Researcher: How does a binder grip a mostly helical surface where exposed hydrophobic side chains lie among charges of both signs? That is the problem posed by this site on bacterial L-rhamnose mutarotase. The binder is a nanobody, numbered sequentially along its chain.

Target: MQRYGMTLMLKDDDEIVERYKEYHRKAWPEVVSRLRENGIMEMRIYLLGRRMFMYMEAVDGFSPERDFPKLAQDSRYREWDELMRTHQERAPEAKPEDWWAPMEEVFDLSSQ

Starting nanobody: EVQLVESGGGLVQAGGSLRLSCVASGINVNLHIMAWYRQPPGNERDWVATIDDMGPLYADSVKGRFTVSRDNAKNTLYLQMNSLEPEDTATYYCWDMKNKIWGQGTLVTVSS

Modelled complex:
């Protein structure tokens, strides 16, 4: 089990924040399917104001550098990603082509 | 083959109005997520507005002044621009989010 945390901000606009939540109540089935097919087992996105945190669990052997680009091969996933970007601010810590910034895991209770 | 052709740009006084058109071929504008972007002189392209099944969404800088709409019979995306300001001076581009296709752009110049 591979675990990841990622972060970015939504744009500072109440309508944008509410619209973003609405899209995720009924995410496109094709996007959900591509995430699962890519070895992502769980994904939760949390929001405080406009601050976002995404927690993700993936299969053993998952590699973000290798496996996230595979999602971009799907046209429906690309369309979803572009739509989400109109609601988001790219994280300043992200690579130029990425929007979410990866976070360091600093505590794992199960390893204690 | 998807093509987008913008028109309606020109020189206008501050406080004035313009309506931009984007005529599409190869897609149905009512079935795609469509957007307007603009590129001010010497700057990068900035998002202006998006329209999809949930309706329009606008950047803060144009909210209340610009209206995006679609005409199914003419397969055309519109941007109605009111209360124009010199800061709105830019080349405006139509964007089909699914196919990642730009139009050629139409120049809007707002004089004081």
């Amino acid at each position: 089990m591979q675990r990841y945390g990622m972060t970015l901000m939504l744009k500072d606009d109440d309508e944008i924040v509410e619209r973003y939540k609405e899209y995720h109540r009924k995410a496109w089935p094709e996007v959900v399917s591509r995430l699962r097919e890519n070895g992502i087992m769980e994904m939760r996105i949390y929001l405080l104001g406009r601050r976002m945190f995404m927690y993700m669990e993936a299969v053993d052997g998952f590699s973000p550098e290798r496996d996230f680009p595979k999602l971009a091969q799907d046209s429906r996933y690309r369309e979803w990603d572009e739509l989400m970007r109109t609601h988001q601010e790219r994280a300043p810590e992200a690579k130029p082509e990425d929007w979410w910034a990866p976070m360091e895991e600093v505590f794992d209770l199960s390893s204690q | 083959e998807v093509q987008l052709v913008e028109s309606g740009g020109g020189l206008v006084q501050a406080g004035g109005s313009l309506r931009l058109s984007c005529v599409a071929s190869g897609i149905n504008v009512n079935l795609h997520i469509m957007a307007w972007y603009r590129q001010p002189p010497g700057n990068e392209r900035d998002w202006v507005a998006t329209i999809d099944d949930m309706g329009p969404l606008y950047a803060d800088s144009v909210k209340g002044r610009f209206t995006v709409s679609r005409d199914n019979a003419k397969n055309t995306l519109y941007l109605q621009m009111n209360s124009l300001e010199p800061e709105d001076t830019a080349t405006y581009y139509c964007w089909d989010m699914k196919n990642k296709i730009w139009g050629q752009g139409t120049l809007v110049t707002v004089s004081s």

Modeller: Every structure and binding verdict here comes from computation, not experiment. Initially, the binder's CDR2 lies against target Arg19 and Tyr23, its CDR1 reaches Trp28, and its CDR3 meets the helix bearing Glu79, Glu82 and Leu83. Each step mutates the incumbent, the best design so far.

Researcher: What does I33L/T50L/G55R do?

Modeller: Predicted affinity falls. In the starting binder, Ile33 of CDR1 rests on target Trp28, Glu79 and Leu83, while in CDR2 Thr50 grazes Thr86 and the Gly55 backbone hydrogen-bonds to Arg19. The variant has no reliable placement, but an arginine beside Arg19 could be repelled.

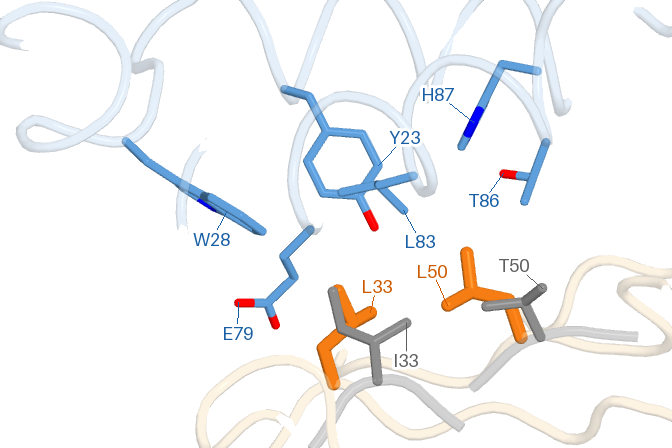
I33L and T50L near target Trp28, Leu83 and Thr86, with old side chains gray, new ones orange and target residues blue. These views use one predicted model apiece and draw its polar contacts as dashes; the text goes by what most predictions agree on, which may be fewer bonds.

Researcher: And M54F/G55Q/P56W, all in CDR2?

Modeller: The variant is less likely to bind, by the model, and its position is uncertain. Binder Met54 lies across target Arg19, Glu22 and Tyr23, and both Gly55 and Pro56 bond to Arg19 through their backbones. Larger side chains may crowd this turn.

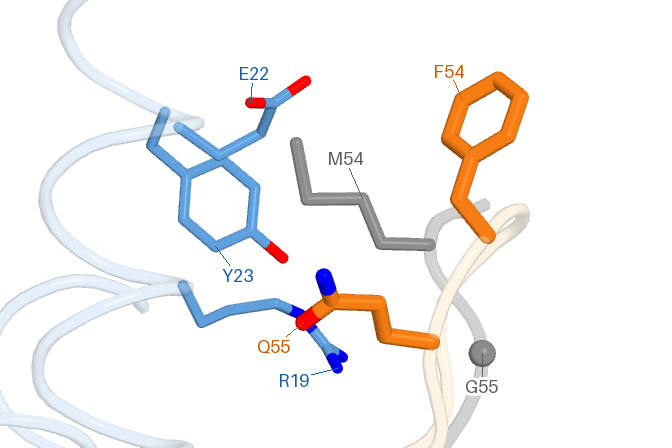
M54F and G55Q overlaid on the earlier pose, beside target Arg19, Glu22 and Tyr23.

Researcher: What about I33V/T50H?

Modeller: That is predicted to improve binding greatly, and it becomes the incumbent. Binder Val33 keeps the isoleucine's contacts and adds a backbone hydrogen bond to target Glu79, while His50 packs against Leu83. CDR3 gains contact with Ser75 and Glu79, although Arg19 loses its salt bridge to binder Asp52 and its bond to Gly55. Trimming one side chain and enlarging the other may seat the helix better.

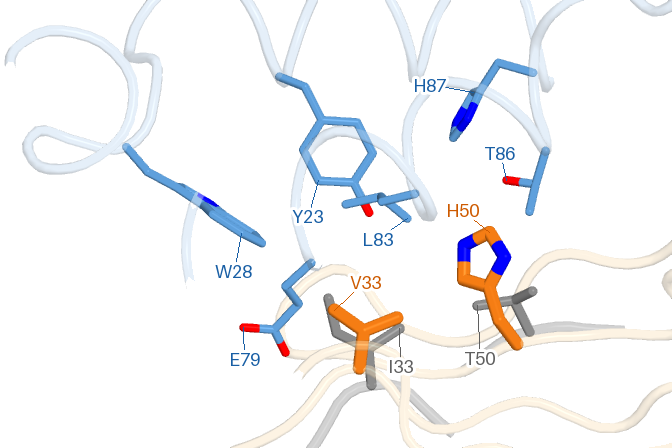
I33V and T50H beside target Trp28, Glu79, Leu83 and Thr86.

Researcher: How does V33H/M54D/M97R fare?

Modeller: Predicted affinity falls sharply, and no dependable complex emerges. Three hydrophobic binder residues turn polar or charged, including Met97 of CDR3, which covers target Glu79, Glu82 and Leu83. Burying such replacements against Leu83 or Tyr23 could be costly.

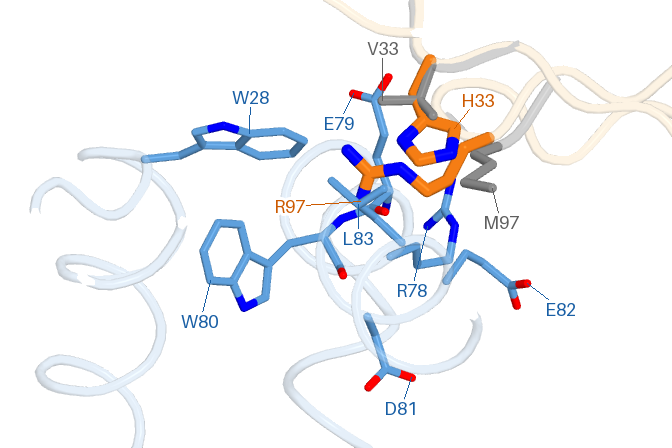
M97R and V33H overlaid on the earlier pose, near target Trp28, Glu79, Glu82 and Leu83.

Researcher: And L57W/K98Q?

Modeller: This is predicted to impair binding severely. Binder Leu57 in CDR2 nestles among target Glu15, Ile16, Arg19 and His87, and Lys98 in CDR3 lies against Ser75 and Glu79. Tryptophan may be too large, and glutamine removes a positive charge beside an acid, but the variant's placement is too uncertain to tell.

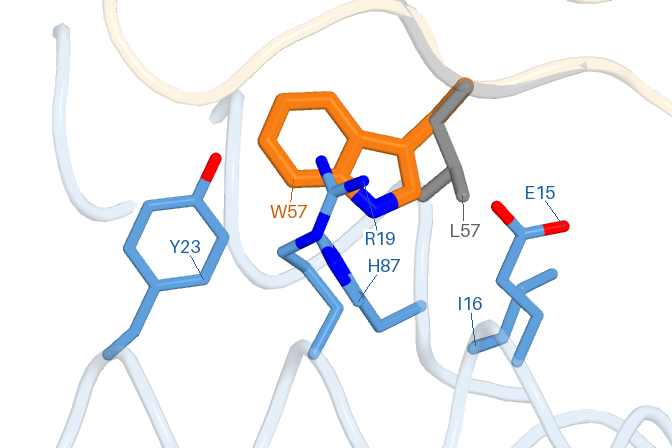
L57W overlaid on the earlier pose, among target Glu15, Ile16, Arg19 and His87.

Researcher: What follows from V33P/L57F/K98L?

Modeller: The model makes it much less likely to bind and cannot settle its position. Proline lacks a backbone NH, which could cost binder residue 33 its bond to target Glu79. Position 57 again gains a ring, and 98 loses its charge.

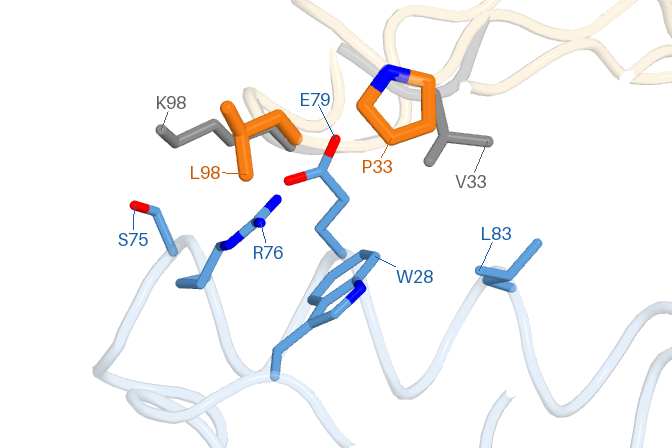
V33P and K98L overlaid on the earlier pose, near target Trp28, Ser75 and Glu79.

Researcher: And V33K/H50N/K98Y?

Modeller: Predicted affinity drops steeply, with no trustworthy arrangement to inspect. Binder Val33 and His50 both contact target Leu83, so a charged lysine and a smaller asparagine may cover it poorly. Tyr98 also gives up the charge near Glu79.

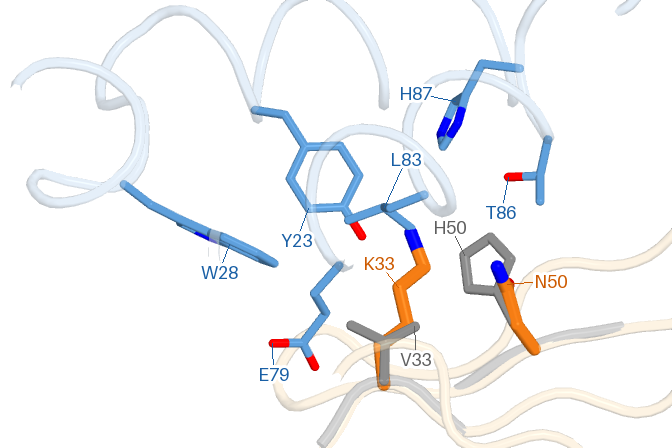
V33K and H50N overlaid on the earlier pose, near target Trp28, Glu79 and Leu83.

Researcher: What does K98R/K100S do in CDR3?

Modeller: It is more likely to bind, by the model, and is carried forward. Binder Arg98 keeps the lysine's contacts, forms a salt bridge with target Glu79 and packs against Arg76 despite their like charges. Ser100 surrenders a salt bridge to Glu82 and only brushes Arg78. Arginine's broad, flat tip plausibly outweighs that loss, though the mutations are not separated.

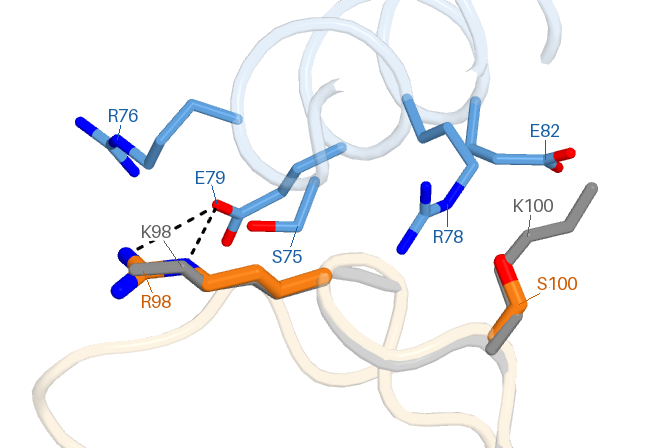
K98R and K100S beside target Arg76, Arg78, Glu79 and Glu82.

Researcher: How about L31P/G55E/L57F?

Modeller: Predicted affinity falls a long way, and the docking becomes unreliable. Binder Leu31 in CDR1 only skims target Glu79, as Gly55 does Arg19, but replacing them could distort their loops. Phe57 also swaps a well-packed leucine for a rigid ring.

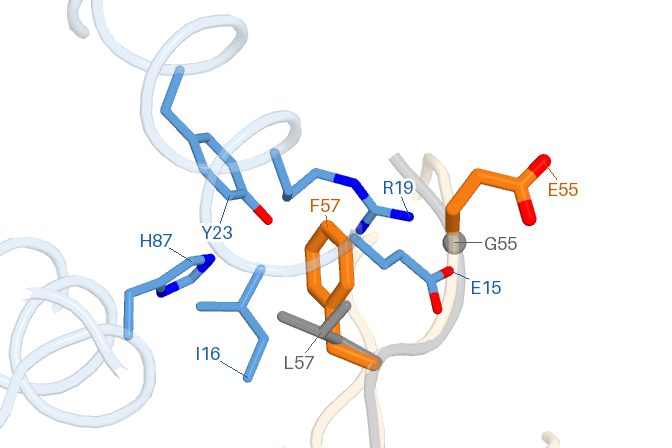
L57F and G55E overlaid on the earlier pose, near target Ile16, Arg19 and His87.

Researcher: And H50E/M54L?

Modeller: The pair is predicted to impair binding badly, leaving no credible complex. In the incumbent, binder His50 both packs on target Leu83 and hydrogen-bonds to Thr86. A carboxylate there seems a greater disturbance than leucine replacing methionine against Tyr23.

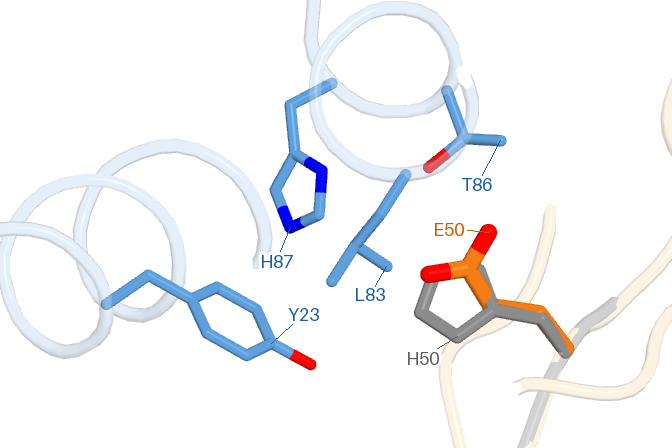
H50E overlaid on the earlier pose, near target Leu83 and Thr86.

Researcher: What happens with V33I/H50T/M54L?

Modeller: It is far less likely to bind, by the model. Binder Ile33 and Leu54 retain their predecessors' contacts, but Thr50 scarcely reaches target Leu83 and loses the bond to Thr86, and Leu57 slips off Arg19. This points to histidine's importance at 50, without isolating it.

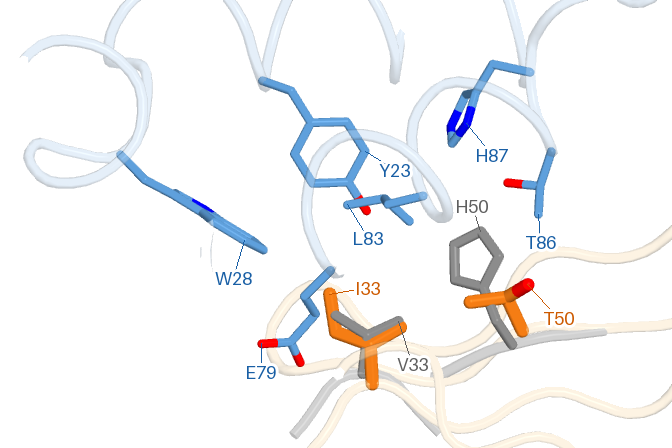
V33I and H50T beside target Trp28, Leu83 and Thr86.

Researcher: And P56D/S100F?

Modeller: Predicted affinity is essentially unchanged, so the incumbent stays. Binder Asp56 preserves the backbone bond to target Arg19, which evidently does not require proline. Phe100 adds packing on Arg78 and Glu82, and His50 on Thr86, without net benefit.

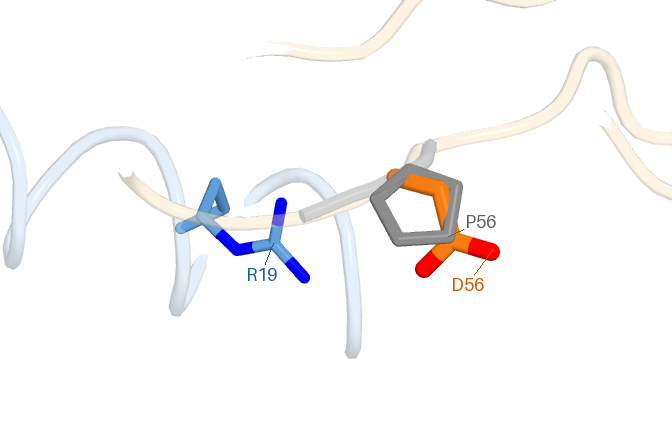
P56D beside target Arg19.

Researcher: What does G55Y/W95R bring?

Modeller: Predicted affinity falls, despite new contacts. Binder Tyr55 packs on target Arg19, Tyr23 and His87, hydrogen-bonding to the histidine. In CDR3, Arg95 forms a salt bridge with Glu82, which tryptophan hardly met. However, Pro56 loses its backbone bond to Arg19, perhaps a costlier change.

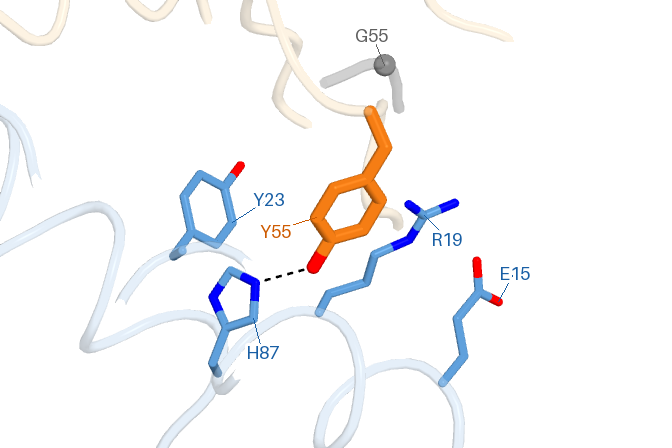
G55Y among target Arg19, Tyr23 and His87.

Researcher: And P56Y/W95I?

Modeller: These mutations are predicted to impair binding. Binder Tyr56 loses the backbone bond to target Arg19, Ile95 only grazes Glu79, and the nanobody shifts. Val33 leaves Glu79 and framework Trp47 leaves Ile16, and new packing on Thr86 and Trp28 apparently cannot compensate.

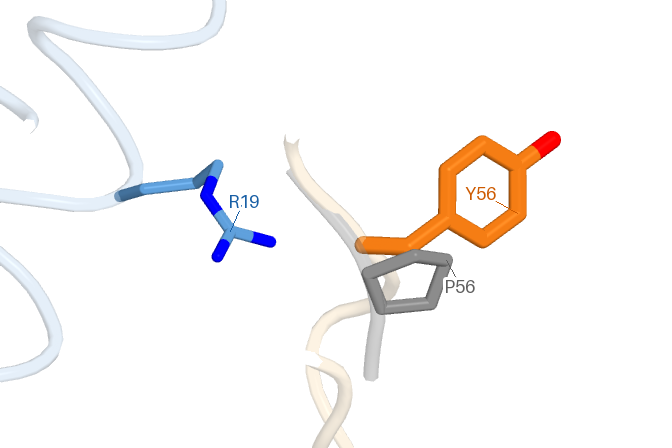
P56Y beside target Arg19.

Researcher: How does L31E/D52Y/M54L do?

Modeller: Predicted affinity rises, making this the incumbent. In CDR2, binder Tyr52 packs on target Trp28, and Asp53 takes over the hydrogen bond to Tyr23 from the former Asp52. Leu54 keeps methionine's packing and adds a backbone bond to Arg19, while Glu31 remains peripheral. The aromatic contact is a plausible contributor, but no mutation earns sole credit.

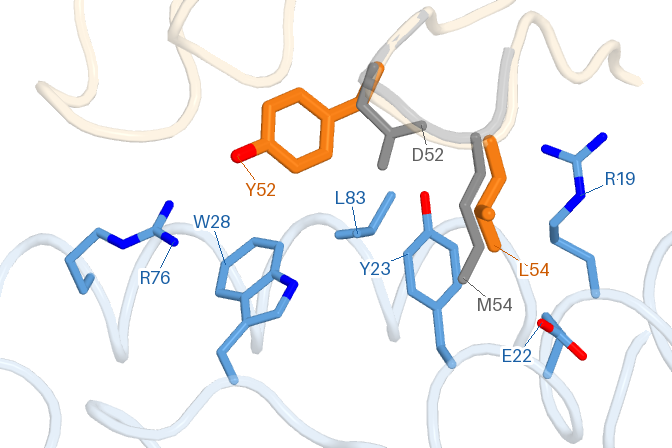
M54L and D52Y near target Arg19, Tyr23 and Trp28.

Researcher: And L57E/S100T?

Modeller: By the model, binding becomes much less likely. Binder Glu57 gains a salt bridge to target Arg19 and still meets Ile16, but abandons Glu15 and His87. The bonds from Asp53 to Tyr23 and Pro56 to Arg19 disappear. Thr100 stays marginal, so charge seems a poor substitute for leucine's packing.

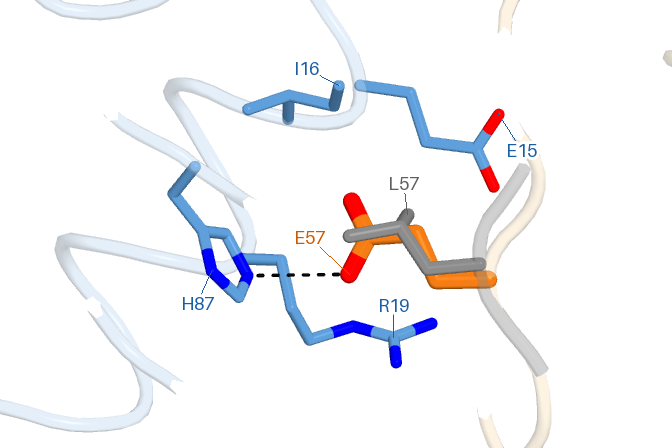
L57E among target Glu15, Ile16, Arg19 and His87.

Researcher: What about L54P/S100Y?

Modeller: It is predicted to impair binding. Binder Pro54 loses the contact with target Glu22 and the backbone bond to Arg19. Pro56 loses its bond too, and Asp53 now holds Tyr23 through a backbone bond instead. Tyr100 packs on Arg78 and bonds to Glu82, apparently too little to offset the disturbed turn.

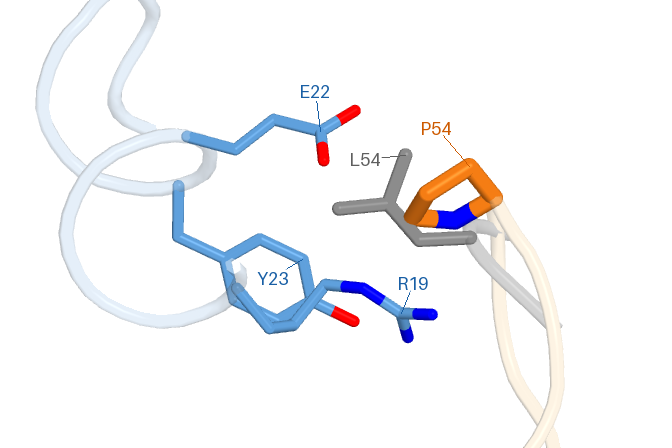
L54P beside target Arg19, Glu22 and Tyr23.

Researcher: And L54Q/R98K?

Modeller: Predicted affinity declines. Binder Gln54 keeps leucine's contacts, though it is more polar. Lys98 retains a backbone bond to target Arg78 but loses the Glu79 salt bridge and the packing on Arg76, suggesting that positive charge alone is insufficient.

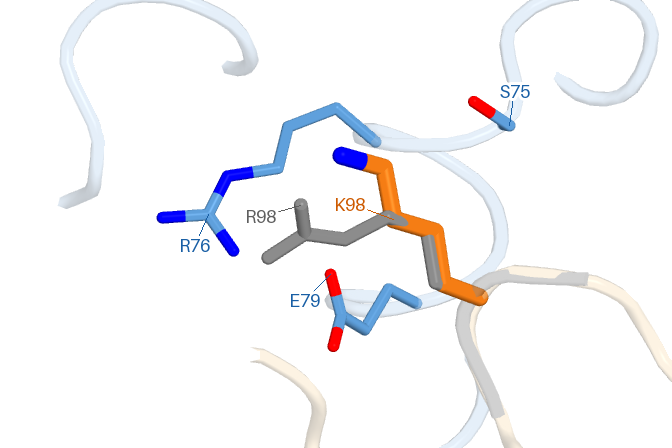
R98K beside target Ser75, Arg76 and Glu79.

Researcher: What does L54E/L57M do?

Modeller: This variant is less likely to bind, by the model. Binder Glu54 hydrogen-bonds to target Tyr23 but stops packing on Arg19 and Glu22, and Met57 misses His87. Asp53 and Pro56 lose their bonds to Tyr23 and Arg19, so the CDR2 turn seems to sit less snugly.

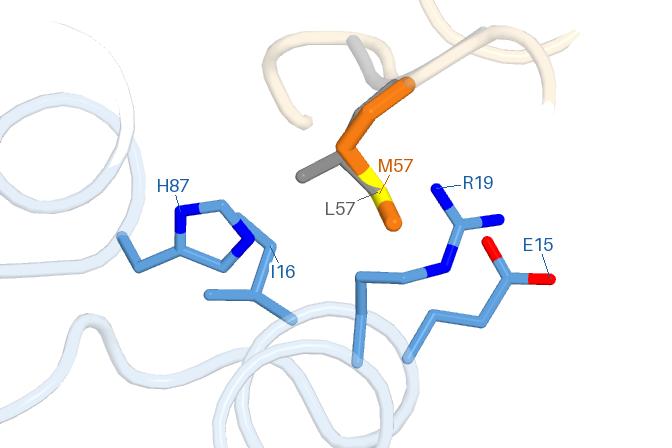
L57M among target Glu15, Ile16, Arg19 and His87.

Researcher: Which design comes out best overall?

Modeller: The one carrying L31E/I33V/T50H/D52Y/M54L/K98R/K100S. Its predicted affinity is far above the start's, and its interface is modelled with confidence.

Final nanobody: EVQLVESGGGLVQAGGSLRLSCVASGINVNEHVMAWYRQPPGNERDWVAHIYDLGPLYADSVKGRFTVSRDNAKNTLYLQMNSLEPEDTATYYCWDMRNSIWGQGTLVTVSS

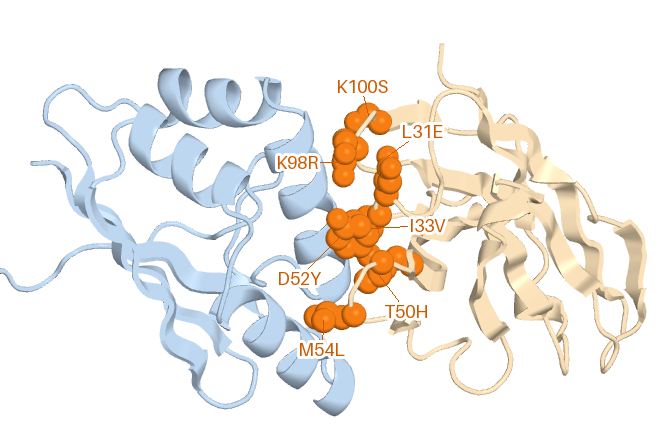
The final complex, with the target pale blue, the binder pale orange and side chains that differ from the start as orange spheres.

Researcher: So what does this target want from a binder?

Modeller: The predictions favor close hydrophobic packing supported by hydrogen bonds, though the mutations always come in groups. Around target Trp28, Leu83 and Thr86, that means a small Val33, a His50 that both packs and bonds, an aromatic Tyr52 and a hydrophobic Met97. Along the helix from Glu15 to Tyr23, they favor binder leucines at 54 and 57, Asp53 bonding to Tyr23, and a Gly55 turn whose backbone holds Arg19. Target Glu79 suits arginine at binder position 98, while the unchanged framework contributes Trp47 packing and Lys63 salt bridges to Asp13 and Glu15.

The predictions argue against charged or larger residues at binder position 33, rings or acids at 57, and bulk at 55. Extra contacts at 100 bring no evident gain, and new salt bridges do not appear worth disturbing the CDR2 backbone's hold on target Arg19.